Biochemist: The target is a bacterial kynurenine formamidase: MYSIDNSNNIIDISVPIDGQIPLWPDSLAPEVISVHSIEHEDGVNETRISMGMHAGSHLDAPSHFIKDAKSMNDLDLNLFFGNAFVVDLPNVPEVKAEDLARANIPEGTERLLIKTSNSKLWERNVGFQKNYVGLTIDAAEWLVKKKIKLVGLDYLSIAKFEQIEEVHVILLGAGIPLLEGINLSEVQEGIYTLISLPLNIQGVEGAPVRAVLIKQ

The starting nanobody, numbered sequentially along its chain, is: QVQLVESVGGLVQPGDSLRLSCAASGPIDDKYVMAWFRQVPGKEREFVSHIILKKYALYADSVEGRFTISRDSAKRTVYLQMNTLAPEDTAAYYCAAGPAGQGPSLDPEEYESWGQGTLVTVSS

Backbone model:
Amino acid sequence: MYSIDNSNNIIDISVPIDGQIPLWPDSLAPEVISVHSIEHEDGVNETRISMGMHAGSHLDAPSHFIKDAKSMNDLDLNLFFGNAFVVDLPNVPEVKAEDLARANIPEGTERLLIKTSNSKLWERNVGFQKNYVGLTIDAAEWLVKKKIKLVGLDYLSIAKFEQIEEVHVILLGAGIPLLEGINLSEVQEGIYTLISLPLNIQGVEGAPVRAVLIKQ
Amino acid sequence: QVQLVESVGGLVQPGDSLRLSCAASGPIDDKYVMAWFRQVPGKEREFVSHIILKKYALYADSVEGRFTISRDSAKRTVYLQMNTLAPEDTAAYYCAAGPAGQGPSLDPEEYESWGQGTLVTVSS
């Protein structure tokens, strides 16, 4: 049985689901609709949401890019919590294998979160930034060879814009779910406990998550 | 459930090439990861190569640049072209198949189907 000390140890790395989040091109915005309100004398507050599974902070499952592969609710929940390393790569235009190899990523790391200059983009109230920092093909291959079990990055896609299919298929096809749309601006490089359990929505290729890091 | 059969291996000289094939006898589609592993007696089975969606290949560092994996979906066959063979490549070679995204594809435990293995010997 584990215990968690909550006093000032929790860092919320989720982005708020509101009308201000950046959206992938041609995506529909989340809709949050009050269907009953106490202010309008309905006796209860009740809200409905309509949103894409890949908006804001979310996880990708293999079925996102691979027909008939595992959906979110088929994945082992143990992938989504436990020790994680946050690597800080503040000055790269893209994440290459050599950047990861030069970093101080501990041997045997299973969950890797990649902090880049992307984290600053969440607070600028600007739309989608096509030139965001993402993984290259060789970085994706490096992660597979290092037996990474979960990888995350601080923008809407883990893959550089020009290599979306390649990077997603390499990682997801090798059984590595992707944690996307996280905000690491308040996080320093180091070891944390990650909790990023997806909503239990049946049969979907991705799911929203409330992602947190717990200081050790 | 897929049955996998490797071609006959062989005895070759250092520097030679050899092509292995692996035929699937049951239903298999392009969504399967096809892989090659090898095993030296007394050692654990090790990853050689895999191919996802017939075009996304990955190679162990020890064979990259010398070996090439390819797949012919019409023939339900995966190939391993082994060039510039060295005595260190002597092993039993196994073909494997599993659904893409099943789990860590470098781990043998994530593959559902295996061939019986074929011996490749590179003389010293």

Structural biologist: All structures and outcomes here are computed, with each effect based on a model's rating of the interface rather than a measurement.

Biochemist: What happens on changing the nanobody's proline 104 to phenylalanine?

Structural biologist: Pro104, in CDR3, only grazes the target's Ala174. The modelled interaction gets stronger, and this variant becomes the parent. Phe104 rests against the target's Lys149 and Ile176, although the binder's Leu106 loses contact with Lys147. The ring probably covers nonpolar surface that proline cannot reach.

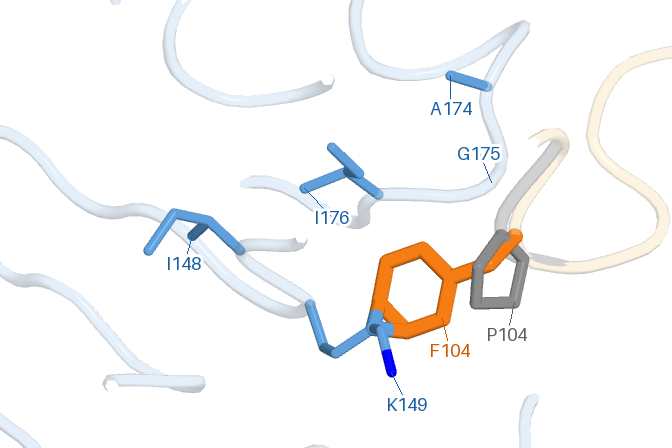
Proline 104 to phenylalanine near the target's Lys149, Ala174 and Ile176, with the old side chain gray, the new one orange and target residues blue. These views use one predicted model apiece and draw its polar contacts as dashes; only those that persist from model to model count as bonds in the text.

Biochemist: And leucine 53 to glutamine with glycine 101 to alanine?

Structural biologist: Leu53, in CDR2, sits against the target's Val169, while Gly101, in CDR3, makes a backbone hydrogen bond with its Gly173. Predicted affinity is lower. Gln53 merely brushes Phe65 and Val169, and Ala101 meets Pro62 but lacks the hydrogen bond. Either swap could be responsible.

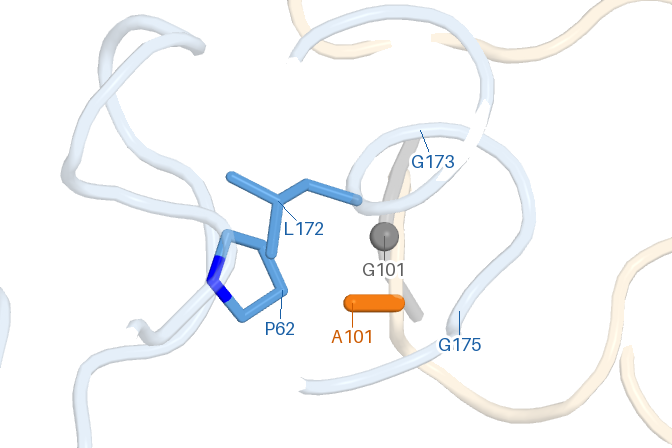
Glycine 101 to alanine, with the target's Pro62, Leu172, Gly173 and Gly175.

Biochemist: What about leucine 58 to glutamine, phenylalanine 104 to tryptophan and aspartate 107 to isoleucine?

Structural biologist: Leu58, in CDR2, lies against the target's helical Glu141, Val144 and Lys145. Phe104 covers Lys149 and Ile176, and Asp107, also in CDR3, forms a salt bridge with Lys149 in this parent. The variant is far inferior by the score, and the model cannot place it reliably. Added polarity, a larger ring and a lost charge might each contribute.

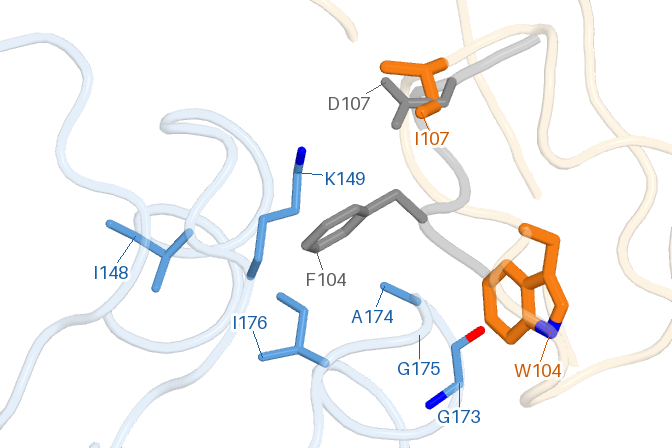
Phenylalanine 104 to tryptophan and aspartate 107 to isoleucine, laid onto the parent's pose near the target's Lys149 and Ile176.

Biochemist: How does serine 105 to asparagine fare?

Structural biologist: This CDR3 serine nestles against the target's Ala174, and their backbones share a hydrogen bond. The modelled interaction gets much weaker. Asn105 loses that bond and only skims Gly173 and Ala174, though the binder's Tyr56 gains a hydrogen bond to Glu165. Asparagine may fit poorly where the chains approach so closely.

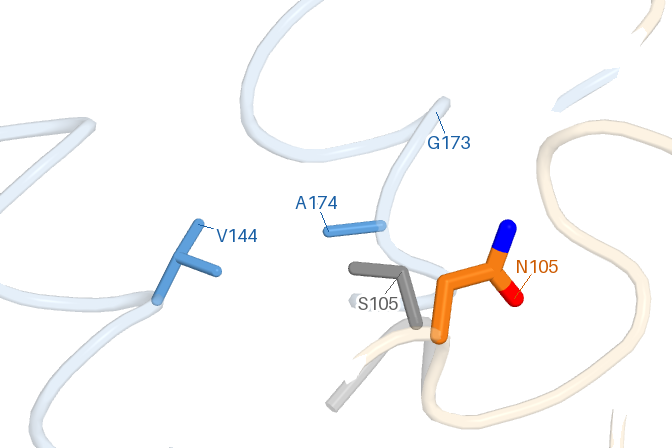
Serine 105 to asparagine, with the target's Val144, Gly173 and Ala174.

Biochemist: Suppose we change alanine 100 to tryptophan and phenylalanine 104 to arginine.

Structural biologist: Ala100, in CDR3, touches the target's Ile66, and Phe104 has its Lys149 and Ile176 contacts. Predicted affinity is far lower, with no dependable binding arrangement. Tryptophan could crowd the site, or arginine could be repelled by nearby target lysines.

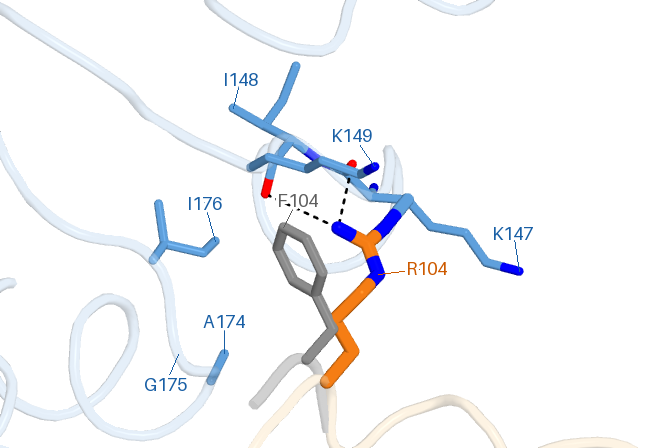
Phenylalanine 104 to arginine, near the target's Lys147, Lys149 and Ile176.

Biochemist: And phenylalanine 104 to aspartate with leucine 106 to methionine?

Structural biologist: Phe104 leans on the target's Lys149 and Ile176, and Leu106, further along CDR3, on Val144. The pair is inferior by the score. Asp104 forms a salt bridge with Lys147, Met106 touches Val144 and Lys145, and Tyr56 gains a hydrogen bond to Glu165. However, Ser105 loses its backbone bond to Ala174. The gains apparently fail to offset losing that bond and the ring, though the two swaps cannot be separated.

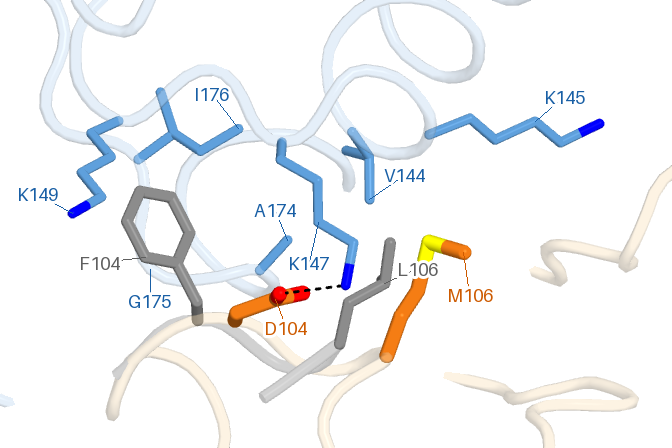
Phenylalanine 104 to aspartate and leucine 106 to methionine, with the target's Val144, Lys145, Lys147 and Lys149.

Biochemist: What does glycine 101 to valine do?

Structural biologist: Gly101 has that backbone bond to the target's Gly173. The modelled interaction gets much weaker, and the nanobody's position becomes uncertain. A branched side chain may not fit there, or the loop may need a backbone shape that glycine adopts most easily.

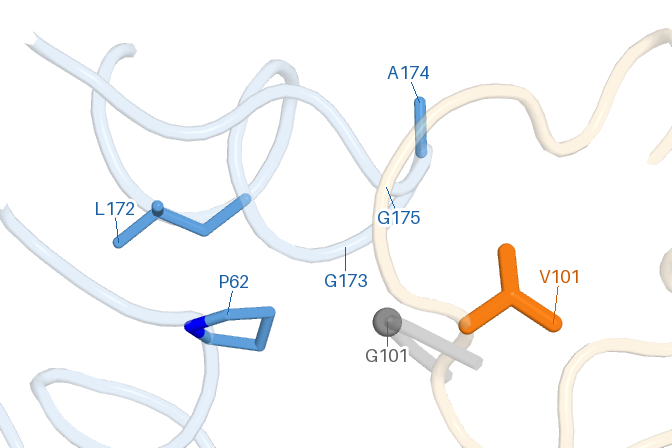
Glycine 101 to valine, laid onto the parent's pose near the target's Pro62, Leu172 and Gly173.

Biochemist: What about lysine 31 to aspartate?

Structural biologist: Lys31, in CDR1, makes only glancing contact with the target's Ile66, Lys67 and Asp68. Predicted affinity is about the same, and the parent stays. Asp31 lies near the similarly charged Asp68. Tolerating a charge reversal suggests this position contributes little.

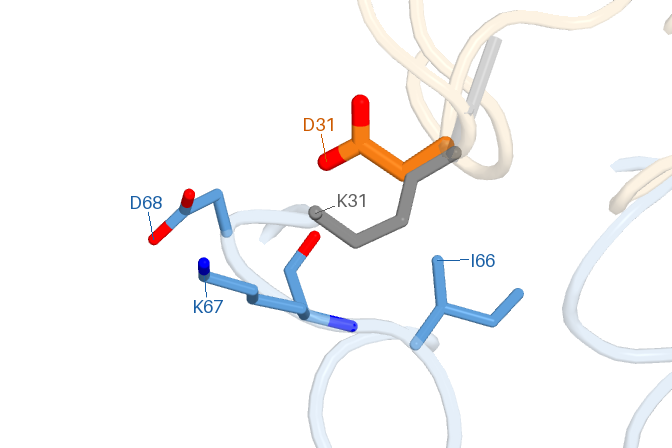
Lysine 31 to aspartate, with the target's Ile66, Lys67 and Asp68.

Biochemist: And isoleucine 52 to asparagine with serine 105 to alanine?

Structural biologist: Ile52, in CDR2, presses against the target's Gly173, while Ser105 touches and hydrogen-bonds to Ala174. This variant is far inferior by the score and has no trustworthy placement. Losing Ile52's nonpolar cover could explain that. Alanine can still make backbone bonds, but serine's hydroxyl might help shape the loop, so either swap may matter.

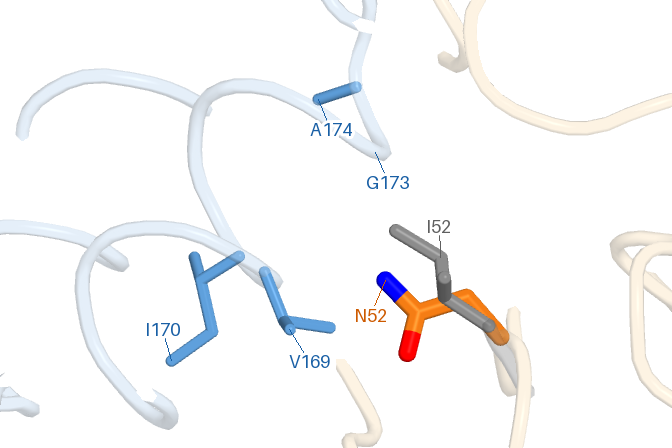
Isoleucine 52 to asparagine, with the target's Val169, Ile170, Gly173 and Ala174.

Biochemist: How about serine 105 to isoleucine?

Structural biologist: The serine again starts with its close contact and backbone bond to the target's Ala174. The modelled interaction gets weaker. Ile105 keeps both, so the contacts do not explain the drop.

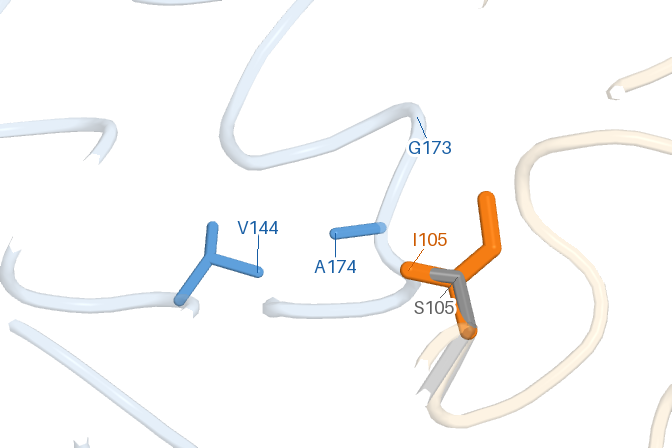
Serine 105 to isoleucine, with the target's Val144, Gly173 and Ala174.

Biochemist: What comes of tyrosine 56 to lysine, glycine 101 to threonine and aspartate 107 to leucine?

Structural biologist: Tyr56, in CDR2, lies across the target's helical Glu166, Val169 and Ile170. Gly101 bonds to Gly173, and Asp107 pairs with Lys149. Predicted affinity is much lower, and the model settles on no convincing complex. Threonine resembles valine in shape and may share its problem at 101, but an aromatic ring and a salt bridge disappear too.

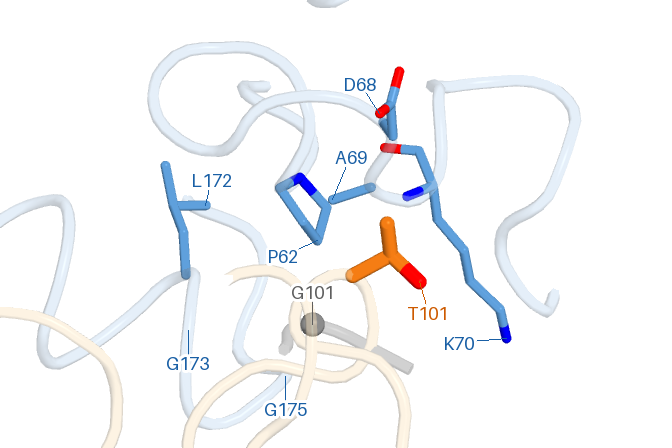
Glycine 101 to threonine, laid onto the parent's pose near the target's Pro62, Lys70 and Gly173.

Biochemist: And glycine 101 to glutamine?

Structural biologist: The parent's glycine bonds to the backbone of the target's Gly173. The variant is far inferior by the score. Gln101 only brushes Lys70, Ala174 and Gly175. The binder's Ala100 loses Ile66 and Gln102 loses its backbone hydrogen bond to Lys70, while Lys31 picks up Ala69. Even an unbranched side chain seems to displace this stretch of CDR3.

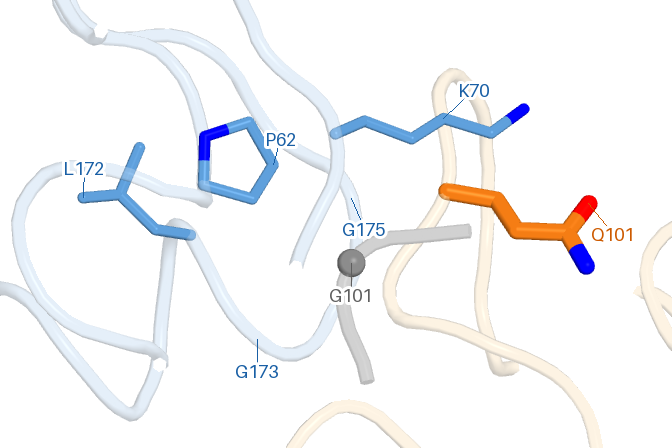
Glycine 101 to glutamine, with the target's Pro62, Lys70, Gly173 and Gly175.

Biochemist: What happens with alanine 100 to leucine?

Structural biologist: Ala100 rests on the target's Ile66. Predicted affinity is lower. Leu100 keeps that contact and adds Gly173, so lost contacts are no explanation. Extra bulk may strain the fit, which would also be consistent with the variant carrying tryptophan here.

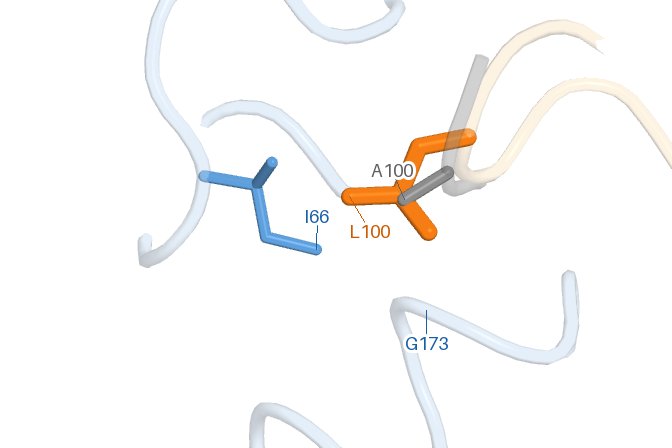
Alanine 100 to leucine, with the target's Ile66 and Gly173.

Biochemist: And lysine 31 to asparagine with proline 99 to arginine?

Structural biologist: Lys31 skims the target's Ile66, Lys67 and Asp68, while Pro99, in CDR3, has no consistent target contact. The modelled interaction gets stronger, and both swaps join Phe104 in the new parent. Asn31 just reaches Lys67, and Arg99 just reaches Asp68. Such faint contacts explain little. Attraction to Asp68 or a freer loop might help, but neither swap can be credited alone.

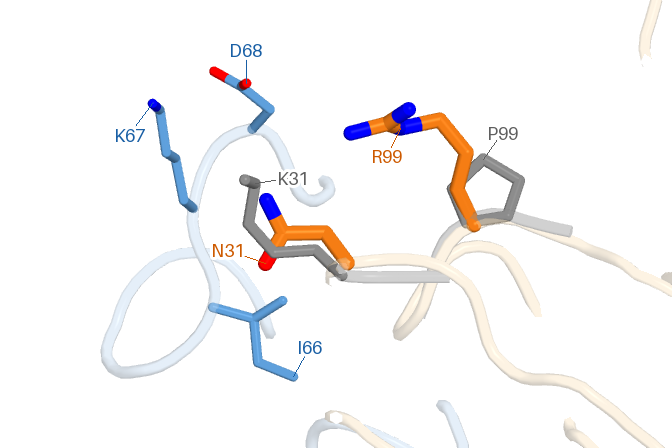
Lysine 31 to asparagine and proline 99 to arginine, with the target's Ile66, Lys67 and Asp68.

Biochemist: What about leucine 53 to arginine, glutamine 102 to threonine and glutamate 110 to glycine?

Structural biologist: Leu53 contacts the target's Val169. In CDR3, Gln102 makes a backbone hydrogen bond to Lys70, and Glu110 has no lasting target contact. The variant is superior by the score, and all three swaps are kept. Arg53 forms a salt bridge with Glu165 and a hydrogen bond to Phe65's backbone. Thr102 only grazes Lys70, and Gly110 still makes no steady contact.

Elsewhere, the binder's Asn31 settles against Lys67, Ile52 loses a contact with Ala174, and Gly101 loses its bond to Gly173. Like charges also approach, with the binder's Asp29 near Asp68 and Arg99 near Lys70. Arg53's polar links plausibly outweigh these costs, but its contribution is not isolated.

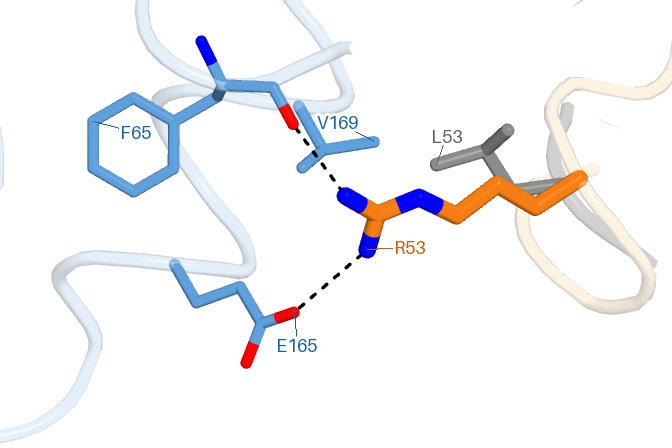
Leucine 53 to arginine, with the target's Phe65, Glu165 and Val169.

Biochemist: Which design is best overall?

Structural biologist: That last variant, with Asn31, Arg53, Arg99, Thr102, Phe104 and Gly110. Its predicted affinity is far higher than the starting nanobody's, and its interface is modelled with confidence.

Its sequence is: QVQLVESVGGLVQPGDSLRLSCAASGPIDDNYVMAWFRQVPGKEREFVSHIIRKKYALYADSVEGRFTISRDSAKRTVYLQMNTLAPEDTAAYYCAAGRAGTGFSLDPEGYESWGQGTLVTVSS

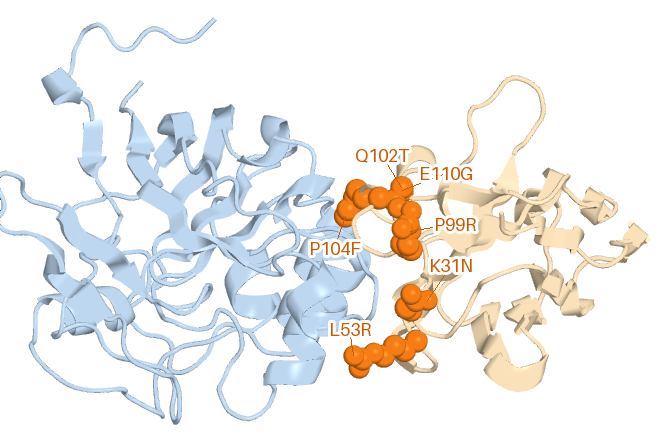
The whole final complex, with the target pale blue, the binder pale orange and side chains that differ from the start as orange spheres.

Biochemist: So what does this target want from a binder?

Structural biologist: The predictions favor nonpolar contacts bordered by complementary charges. Phenylalanine at binder position 104 is the one gain traced to a single swap, and it ends up against the target's Val144, Lys147, Lys149 and Ile176. Ile52, Tyr56, Leu58 and Leu106 cover the helical surface around Val144, Val169, Ile170 and Gly173, though none is varied alone.

Around them, the binder's Asp61 and Glu64 pair with Lys145, Asp107 with Lys149, and Glu112 with Lys70. Arginine at 53 suits Glu165, while position 31 appears tolerant.

Where CDR3 approaches the target closely, the predictions favor small residues. Ala100 and Ser105 make backbone bonds to Lys70 and Ala174, and every variant replacing Gly101 fares worse, even though the best design lacks its hydrogen bond. Avoid added bulk at those three positions, and be wary of giving up the ring at 104 or the established nonpolar contacts and salt bridges.